User: The target is a Cro/CI family transcriptional regulator from Comamonadaceae.

Target sequence: MKKQDAIDRAGSSAALARILGIAPAAISQWGEQVPSARVWQLQVLKPEWFSQRKPSIVAPDEISRASGSELSHEVSPCR

Starting antibody Fv, numbered sequentially along each chain: VH: QVQLVESGGGLVKPGGSLRLSCAASGFTSDNALLTWIRQAPGQGLEWVSYIITSIDLIYYADSVKGRFTISRDNAKNSLFLQMNSLRVEDTAVYYCARIDISTFQEVWGQGTTVTVSS VL: DIQMTQSPSSLSASVGDRVTITCRASQSVSSAVNWYQQKPGKAPKLLIYAADNLQSGVPSRFSGSGSGTDFTLTISSLQPEDFATYYCQQGYIGTPFTFGQGTRLEIK

Predicted complex (target, then binder):
């Protein structure tokens, strides 16, 4: 994931830093890419930024009540 | 420092039910990935389920879908695994684990033993 | 599900040796691979997260590398306390997580 793409998605470098819980200066020290652990963190915090992993396939309420869910929740878009 | 303690394991007959609990100290439910992992005697690790607490996103292993339900109680800082229609193959030590989404620190409990036997 | 194929299944080595364990994913998992150490009767311990990040408190002789499908755990100079079973695990968000089958590291 490119650093600039993450900044654009967040709206600013300061907004991205707030989402990640880091200082804005830390983002300016990155190279052109978002560090590997921060990409994973964004996947958790901003799943809508990763369109192939939209929560609608595993929407929060349906999947947390998965007592008869072997068909509705067994497929992840990321497989 | 976060600590996790599992409980609720025991001996149960096939077709029975158990409810596992994982009590945590010092963590919030909105900043974690909470997981259940099991290990059958003499075998490797098998992931069972996870929940992403900020969005309540839940996934299950195919082997447990429709039989197991993960849930949490924010007020009690607790994670649960309801296990129904238990099979001999579900015999294992069950671990809970928590990954802090911000720091990537991961904590495991010491495990609770489930034995499914006639 | 994403399979994680770990190699070798077992390994004998001497103290001071350089040890390499590999893991291959059946499809790309980006950098979402963790490495665990487990000793008999104990819970697993996280060593490496997101392919190449050393967990706090883990000795610097442990390192990880890889992205996509091919991942490596390296122990640069094996110590007596490193004899254990090692697991890779893919944690790509939105997928069911999976472990490799494990590598048992023994004293030669």
């Amino acid at each position: 994931m490119k650093k600039q793409d993450a900044i654009d998605r967040a709206g600013s470098s300061a907004a991205l830093a707030r989402i990640l819980g880091i200082a804005p200066a830390a983002i300016s020290q990155w190279g052109e890419q978002v560090p590997s652990a921060r990409v994973w963190q964004l996947q958790v915090l901003k799943p809508e930024w990763f369109s192939q992993r939209k929560p609608s396939i595993v929407a929060p309420d349906e999947i947390s009540r998965a007592s008869g869910s072997e068909l509705s929740h067994e497929v992840s878009p990321c497989r | 420092q976060v600590q996790l303690v599992e409980s609720g394991g025991g001996l149960v007959k096939p077709g029975g039910s158990l409810r596992l609990s994982c009590a945590a100290s010092g963590f919030t439910s909105d900043n974690a990935l909470l997981t259940w992992i099991r290990q059958a005697p003499g075998q490797g690790l098998e992931w069972v389920s996870y929940i992403i607490t900020s969005i309540d996103l839940i996934y299950y292993a195919d082997s447990v879908k429709g039989r197991f339900t993960i849930s949490r109680d924010n007020a009690k800082n607790s994670l649960f695994l309801q296990m129904n229609s238990l099979r001999v193959e579900d015999t294992a030590v069950y671990y809970c684990a928590r990954i802090d989404i911000s720091t990537f620190q991961e904590v495991w409990g010491q495990g609770t033993t489930v034995t499914v036997s006639s | 599900d994403i399979q994680m194929t770990q190699s070798p299944s077992s390994l004998s080595a001497s103290v001071g040796d350089r040890v390499t364990i590999t893991c291959r994913a059946s499809q790309s998992v980006s950098s979402a691979v963790n490495w665990y150490q487990q000793k008999p009767g104990k819970a697993p311990k996280l060593l490496i997260y997101a392919a190449d990040n050393l967990q706090s408190g883990v000795p610097s002789r442990f390192s990880g590398s890889g992205s996509g499908t091919d991942f490596t755990l390296t122990i640069s100079s094996l110590q007596p306390e490193d004899f254990a079973t090692y697991y890779c695990q893919q944690g790509y968000i939105g997928t069911p997580f999976t472990f490799g089958q494990g590598t048992r590291l023994e004293i030669k």

Structures and binding effects here are computed estimates, untested by experiment.

What happens with aspartate in place of VH Ser54, leucine in place of VH Ile58 and histidine in place of VL Tyr92?

Model: The calculation strongly disfavors this mutant. Tyr92 originally packs against target Gln43 and Arg53 and hydrogen-bonds to the latter, while the VH positions contribute little contact. Losing those interactions may matter, but no reliable pose emerges to confirm it.

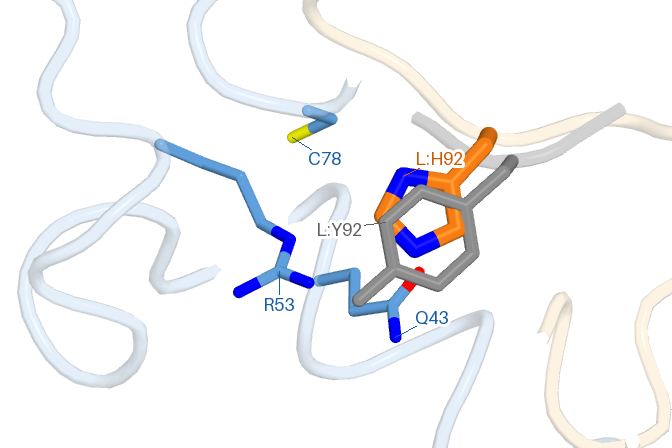
VL histidine 92 (orange) and the old tyrosine (gray), overlaid on the earlier pose near target Gln43 and Arg53 (blue). The close-ups each come from a single predicted structure, whose polar contacts are dashed; the text counts only contacts that most of the models share.

User: And in VL, alanine in place of Asp52, isoleucine in place of Asn53 and tyrosine in place of Thr95?

Model: The modelled interaction gets weaker. Asp52 and Asn53 both hydrogen-bond to target Ser36, which their nonpolar replacements cannot do. The antibody adopts a different pose, where Tyr95 finds no steady partner.

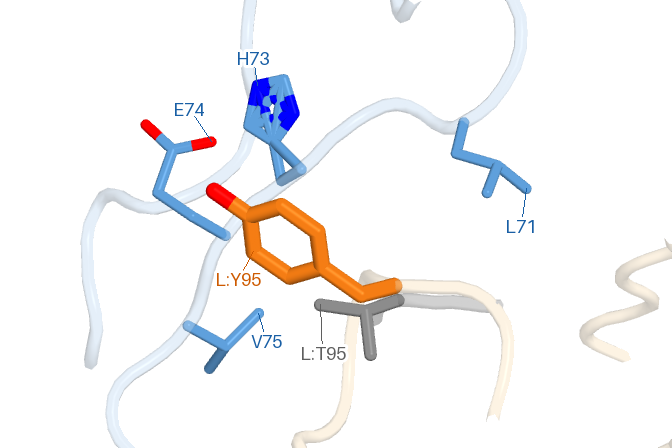
Tyrosine replacing VL Thr95 near target Leu71 and His73, with the old binder overlaid on the new pose.

User: What about leucine in place of VH Ile52, tyrosine in place of VH Phe104 and aspartate in place of VL Gln27?

Model: These are predicted to be very damaging. Ile52 normally rests on target Val44, and Phe104 on Ala37, Arg38, Trp40 and Gln41. An added hydroxyl might fit poorly there, but without a dependable pose the cause stays open.

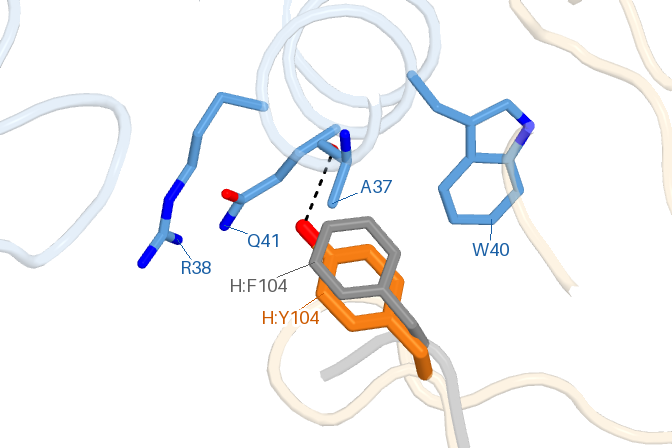
Tyrosine replacing VH Phe104 beside target Ala37, Arg38, Trp40 and Gln41.

User: In VH, valine in place of both Ala32 and Ile101, and asparagine in place of Ser102?

Model: The modelled interaction gets stronger, and this mutant replaces the starting design as the current lead. Val101 keeps isoleucine's hydrophobic contacts with target Trp40, Val44 and Leu45. Ser102's backbone-mediated hydrogen bond to target Arg38 gives way to one between Asn102 and Gln41, a plausible amide pairing. Val32 makes no steady contact, and VH Leu33 leaves Trp40. No substitution can be credited alone.

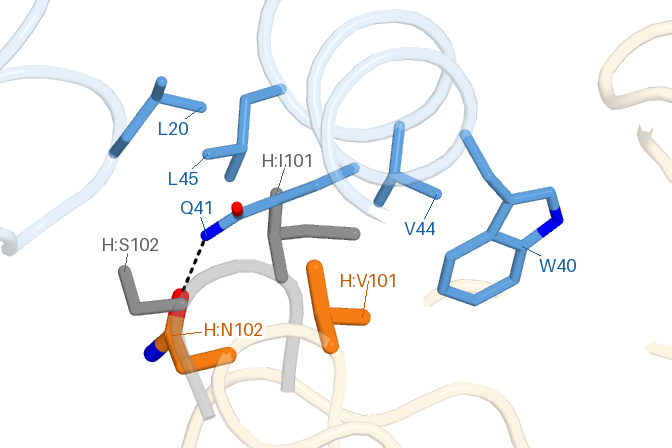
Valine and asparagine replacing VH Ile101 and Ser102 near target Trp40, Gln41, Val44 and Leu45.

User: In VL, proline in place of Ala50 and phenylalanine in place of Gly91?

Model: The pair is heavily disfavored by the calculation. Both positions keep their backbone hydrogen bonds, to target Ser36 and Trp40 respectively, and Phe91 adds packing on Trp40. However, Pro50 loses alanine's contact with target Ala37. Rigidity or bulk may strain the fit.

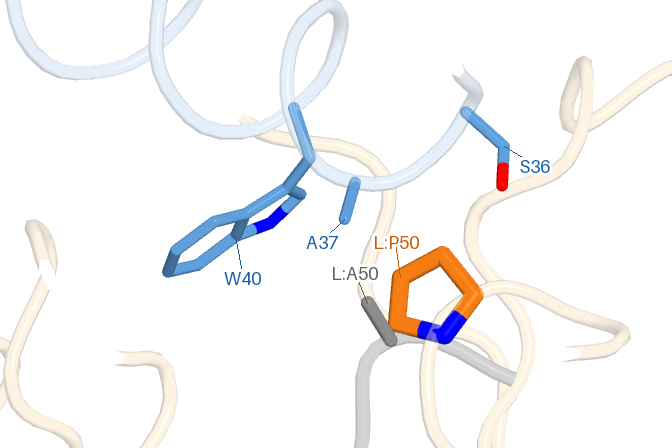
Proline replacing VL Ala50 near target Ser36, Ala37 and Trp40.

User: Valine in place of VH Ile58 and VL Ile93, with proline in place of VH Tyr59?

Model: They are predicted to be tolerated, with no clear gain, so the current lead stays. Val93 covers target Trp40, Gln43 and Val44 as isoleucine does, suggesting a smaller branched side chain suffices. The VH positions have little contact to lose.

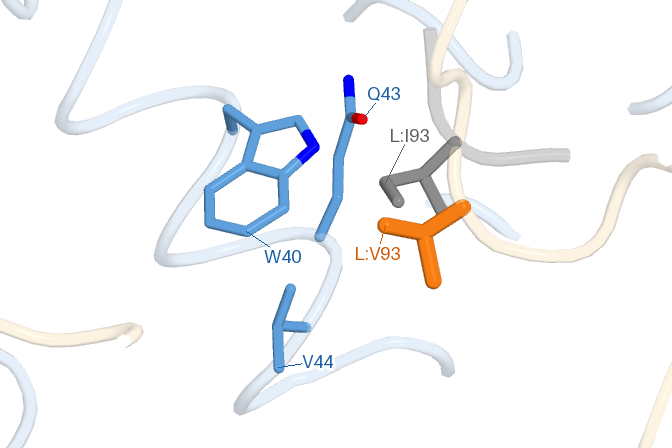
Valine replacing VL Ile93 against target Trp40, Gln43 and Val44.

User: Tryptophan in place of VH Asp56, glycine in place of VH Ile58 and asparagine in place of VL Ser31?

Model: The modelled interaction becomes much weaker. Trp56 and Gly58 pair backbones with target Val58 and Ser56, replacing Asp56's contact with Cys78, and Asn31 adds a hydrogen bond to target Ser36. Meanwhile VL Tyr49 leaves Ala37 and VL Ile93 leaves Trp40. The new bonds apparently cannot offset that lost helix packing.

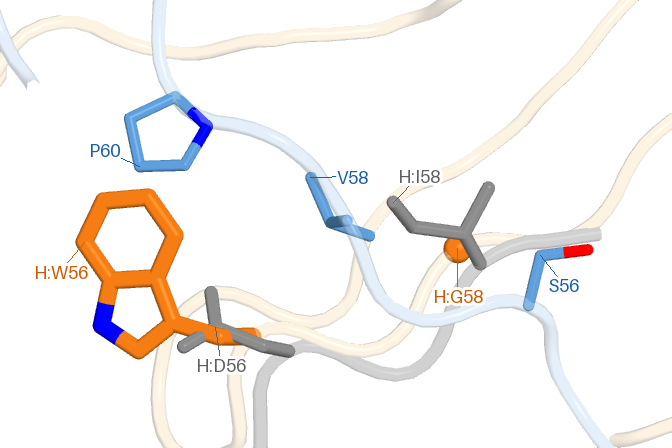
Tryptophan and glycine replacing VH Asp56 and Ile58 near target Ser56 and Val58, with the old binder overlaid on the new pose.

User: In VL, leucine in place of Asp52, glutamate in place of Gly91 and tryptophan in place of Tyr92?

Model: The calculation is essentially neutral, and the current lead stands. Trp92 preserves aromatic packing on target Gln43, and Glu91 keeps the backbone bond to Trp40. Leu52 gives up the hydrogen bond to Ser36, so that bond seems dispensable here.

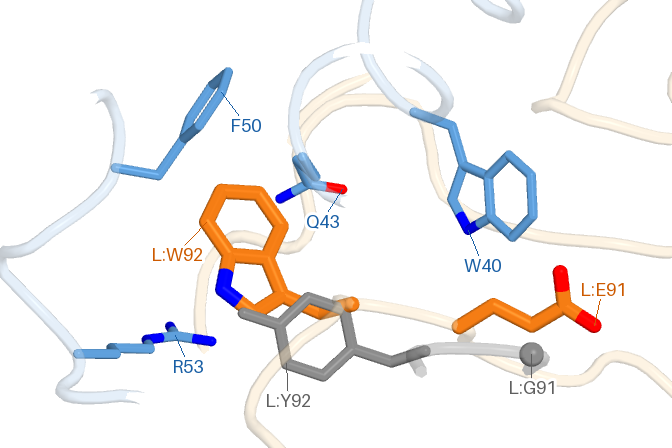
Glutamate and tryptophan replacing VL Gly91 and Tyr92 near target Trp40 and Gln43.

User: Threonine in place of VH Ile58, leucine in place of VL Ala50 and histidine in place of VL Ile93?

Model: This combination is predicted to be severely damaging. The pose changes: Leu50 loses target Ser36, while His93 abandons Val44 and hydrogen-bonds to Ser36 instead. Position 58 still makes no steady contact. As with proline, enlarging position 50 may spoil a close fit.

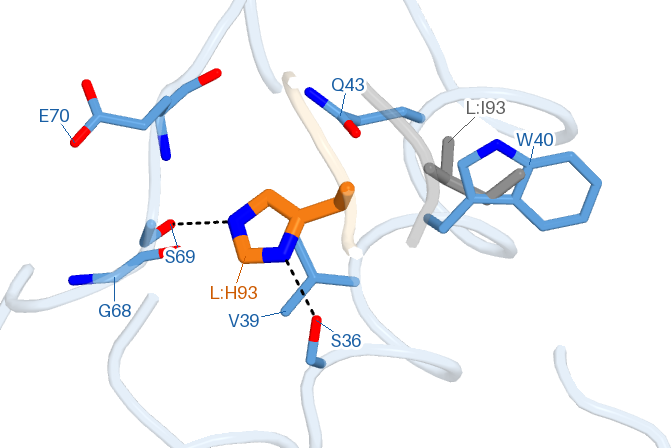
Histidine replacing VL Ile93 near target Ser36, Val39, Trp40 and Gln43, with the old binder overlaid on the new pose.

User: In VL, glutamine in place of Ser30, glutamate in place of Tyr92 and leucine in place of Gly94?

Model: The calculation disfavors them. Glu92 only grazes target Gln43, probably for lack of a broad ring, and VL Asp52 loses its bond to Ser36. Gln30 and Leu94 add no firm contact.

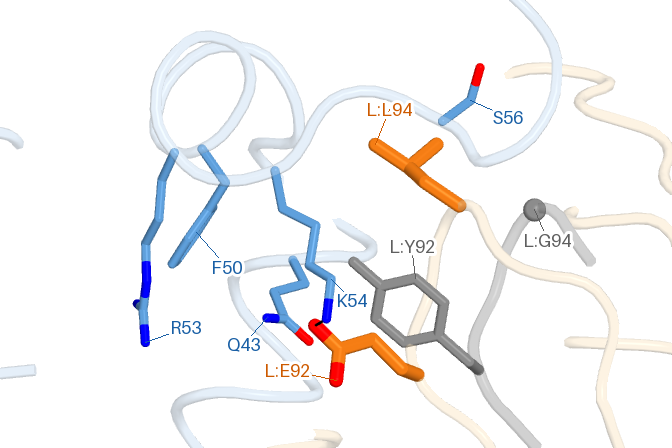
Glutamate and leucine replacing VL Tyr92 and Gly94 near target Gln43, Phe50 and Arg53.

User: In VL, asparagine in place of Asp52 and phenylalanine in place of Tyr92?

Model: The modelled interaction is about the same, leaving the current lead in place. Asn52 still hydrogen-bonds to target Ser36 and Phe92 still lies against Gln43, so neither the charge nor the hydroxyl appears necessary.

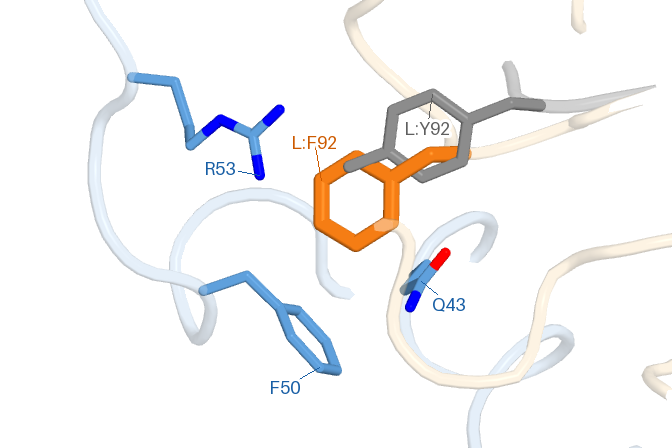
Phenylalanine replacing VL Tyr92 near target Gln43, Phe50 and Arg53.

User: Leucine in place of VH Asn102, glutamate in place of VL Asp52 and glutamine in place of VL Tyr92?

Model: The modelled interaction weakens. Leu102 reaches target Leu45 and keeps a backbone-mediated bond to Gln41, but Glu52 and Gln92 lose Ser36 and Gln43. Packing also rearranges, with VH Ile99 leaving Trp40 and VL Tyr49 leaving Ala37. The losses seem to outweigh the new contacts.

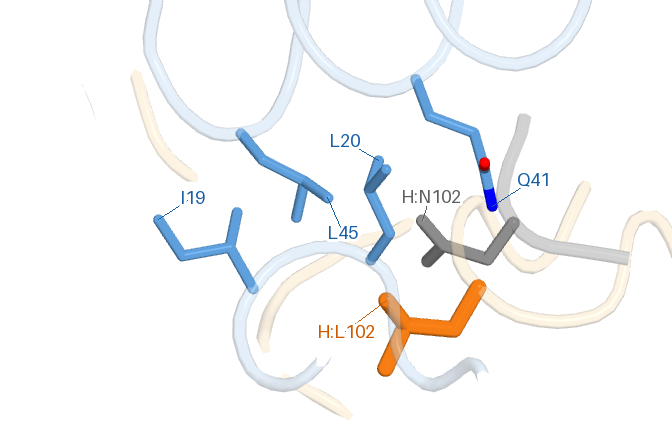
Leucine replacing VH Asn102 near target Leu20, Gln41 and Leu45.

User: Lysine in place of VH Ile58, leucine in place of VL Asp52 and threonine in place of VL Asn53?

Model: These are predicted to be damaging. Lys58 finds no steady partner, and both VL hydrogen bonds to target Ser36 disappear. Since Leu52 is tolerated in a mutant retaining Asn53, losing both bonds is the likelier problem.

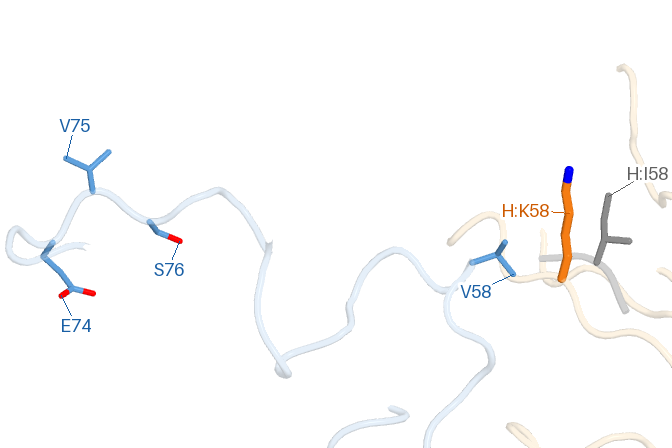
Lysine replacing VH Ile58 near target Val58, Glu74 and Val75.

User: Leucine in place of VH Ile52 and threonine in place of VL Gly94?

Model: This mutant is disfavored by the calculation. Leu52 actually packs more fully on target Val44, Thr94 brushes Pro47, and VL Ser31 gains a bond to Ser36. The contacts do not explain the decline.

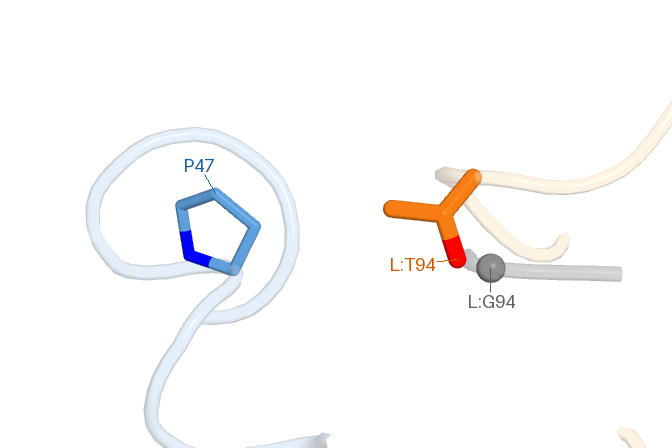
Threonine replacing VL Gly94 near target Pro47.

User: In VL, leucine in place of Ser30 and valine in place of Gly91?

Model: The pair is predicted to be advantageous and joins the three VH substitutions in the current lead. Ser30 only skims target Val39 and Gln43, whereas Leu30 packs on Phe50, and Val91 retains the backbone bond to Trp40. The new hydrophobic contact plausibly helps, though neither substitution is assessed alone.

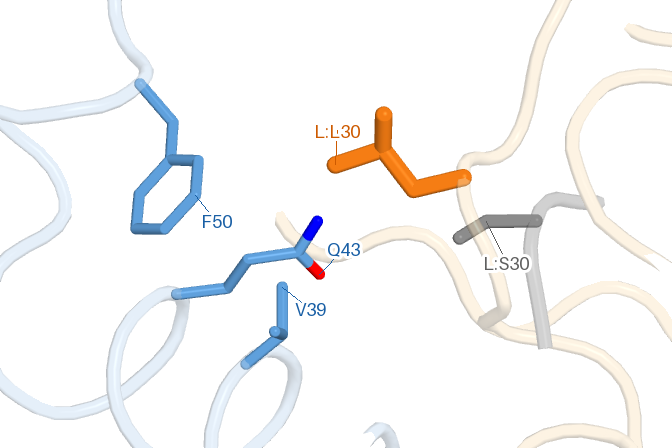
Leucine replacing VL Ser30 near target Val39, Gln43 and Phe50.

User: Isoleucine in place of VH Ser54, phenylalanine in place of VL Tyr92 and alanine in place of VL Pro96?

Model: They are predicted to be tolerated, without displacing the current lead. Phe92 again preserves packing on target Gln43, and the other positions make no steady contact before or after.

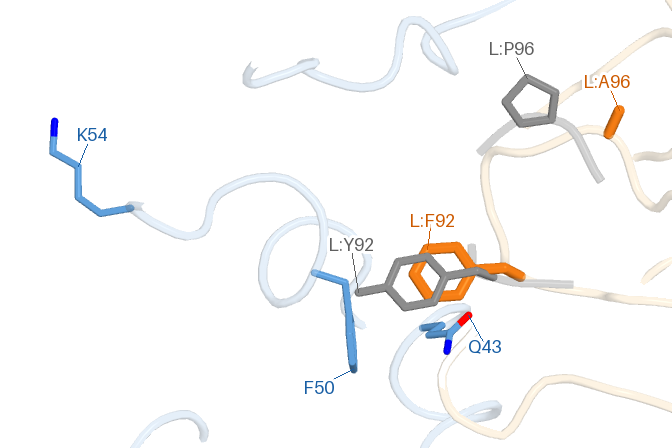
Phenylalanine and alanine replacing VL Tyr92 and Pro96 near target Gln43, Phe50 and Lys54.

User: In VL, glutamate in place of Leu30 and tyrosine in place of Ile93?

Model: The modelled interaction gets weaker. Glu30 trades packing on target Phe50 for a hydrogen bond to Gln43. Tyr93 leaves Trp40 and Val44 for Phe50 and Arg53, while VH Ile99 loses Trp40 and VL Ala50 loses Ser36. The ring may be too large for isoleucine's site.

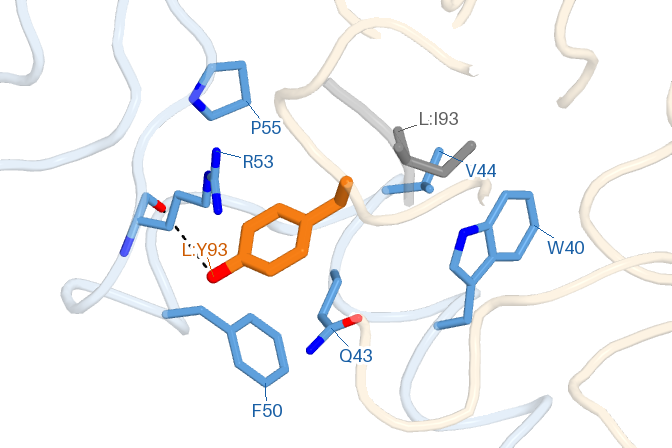
Tyrosine replacing VL Ile93 near target Trp40, Gln43, Val44, Phe50 and Arg53.

User: Which design is best overall?

Model: The one carrying VH Val32, Val101 and Asn102 with VL Leu30 and Val91. Its interface is confidently modelled, and the calculation favors it greatly over the start.

Final sequence: VH: QVQLVESGGGLVKPGGSLRLSCAASGFTSDNVLLTWIRQAPGQGLEWVSYIITSIDLIYYADSVKGRFTISRDNAKNSLFLQMNSLRVEDTAVYYCARIDVNTFQEVWGQGTTVTVSS VL: DIQMTQSPSSLSASVGDRVTITCRASQSVLSAVNWYQQKPGKAPKLLIYAADNLQSGVPSRFSGSGSGTDFTLTISSLQPEDFATYYCQQVYIGTPFTFGQGTRLEIK

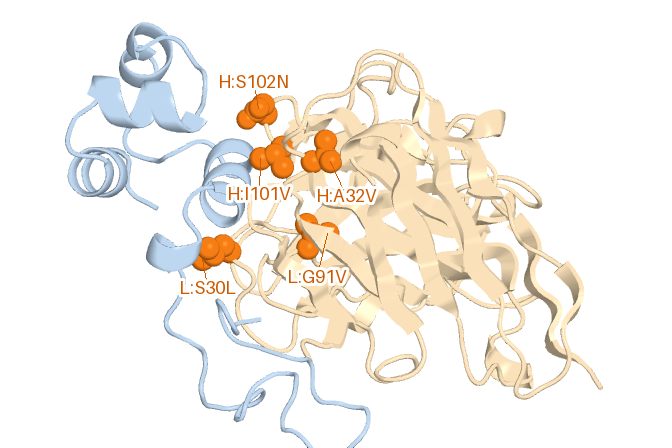
The final complex, with the target pale blue, the binder pale orange and the substituted side chains as orange spheres.

User: What does this target want from a binder?

Model: The predictions favor hydrophobic cover over the target helix around Trp40 and Val44, supplied by VH Ile99, Val101 and Phe104 and a branched aliphatic residue at VL 93. At the edges, they favor VH Asn102 bonding to target Gln41, VL Leu30 against Phe50, and tyrosine, phenylalanine or tryptophan at VL 92 against Gln43. Target Ser36 and Ala37 appear to suit a small VL Ala50, with VL Tyr49 alongside and at least one hydrogen-bonding partner at VL 52 or 53.

Although every substitution comes in combination, the predictions argue against enlarging VL 50, placing rings at VL 93, putting polar residues such as glutamate or glutamine at VL 92, or gaining peripheral contacts at the expense of packing on Trp40.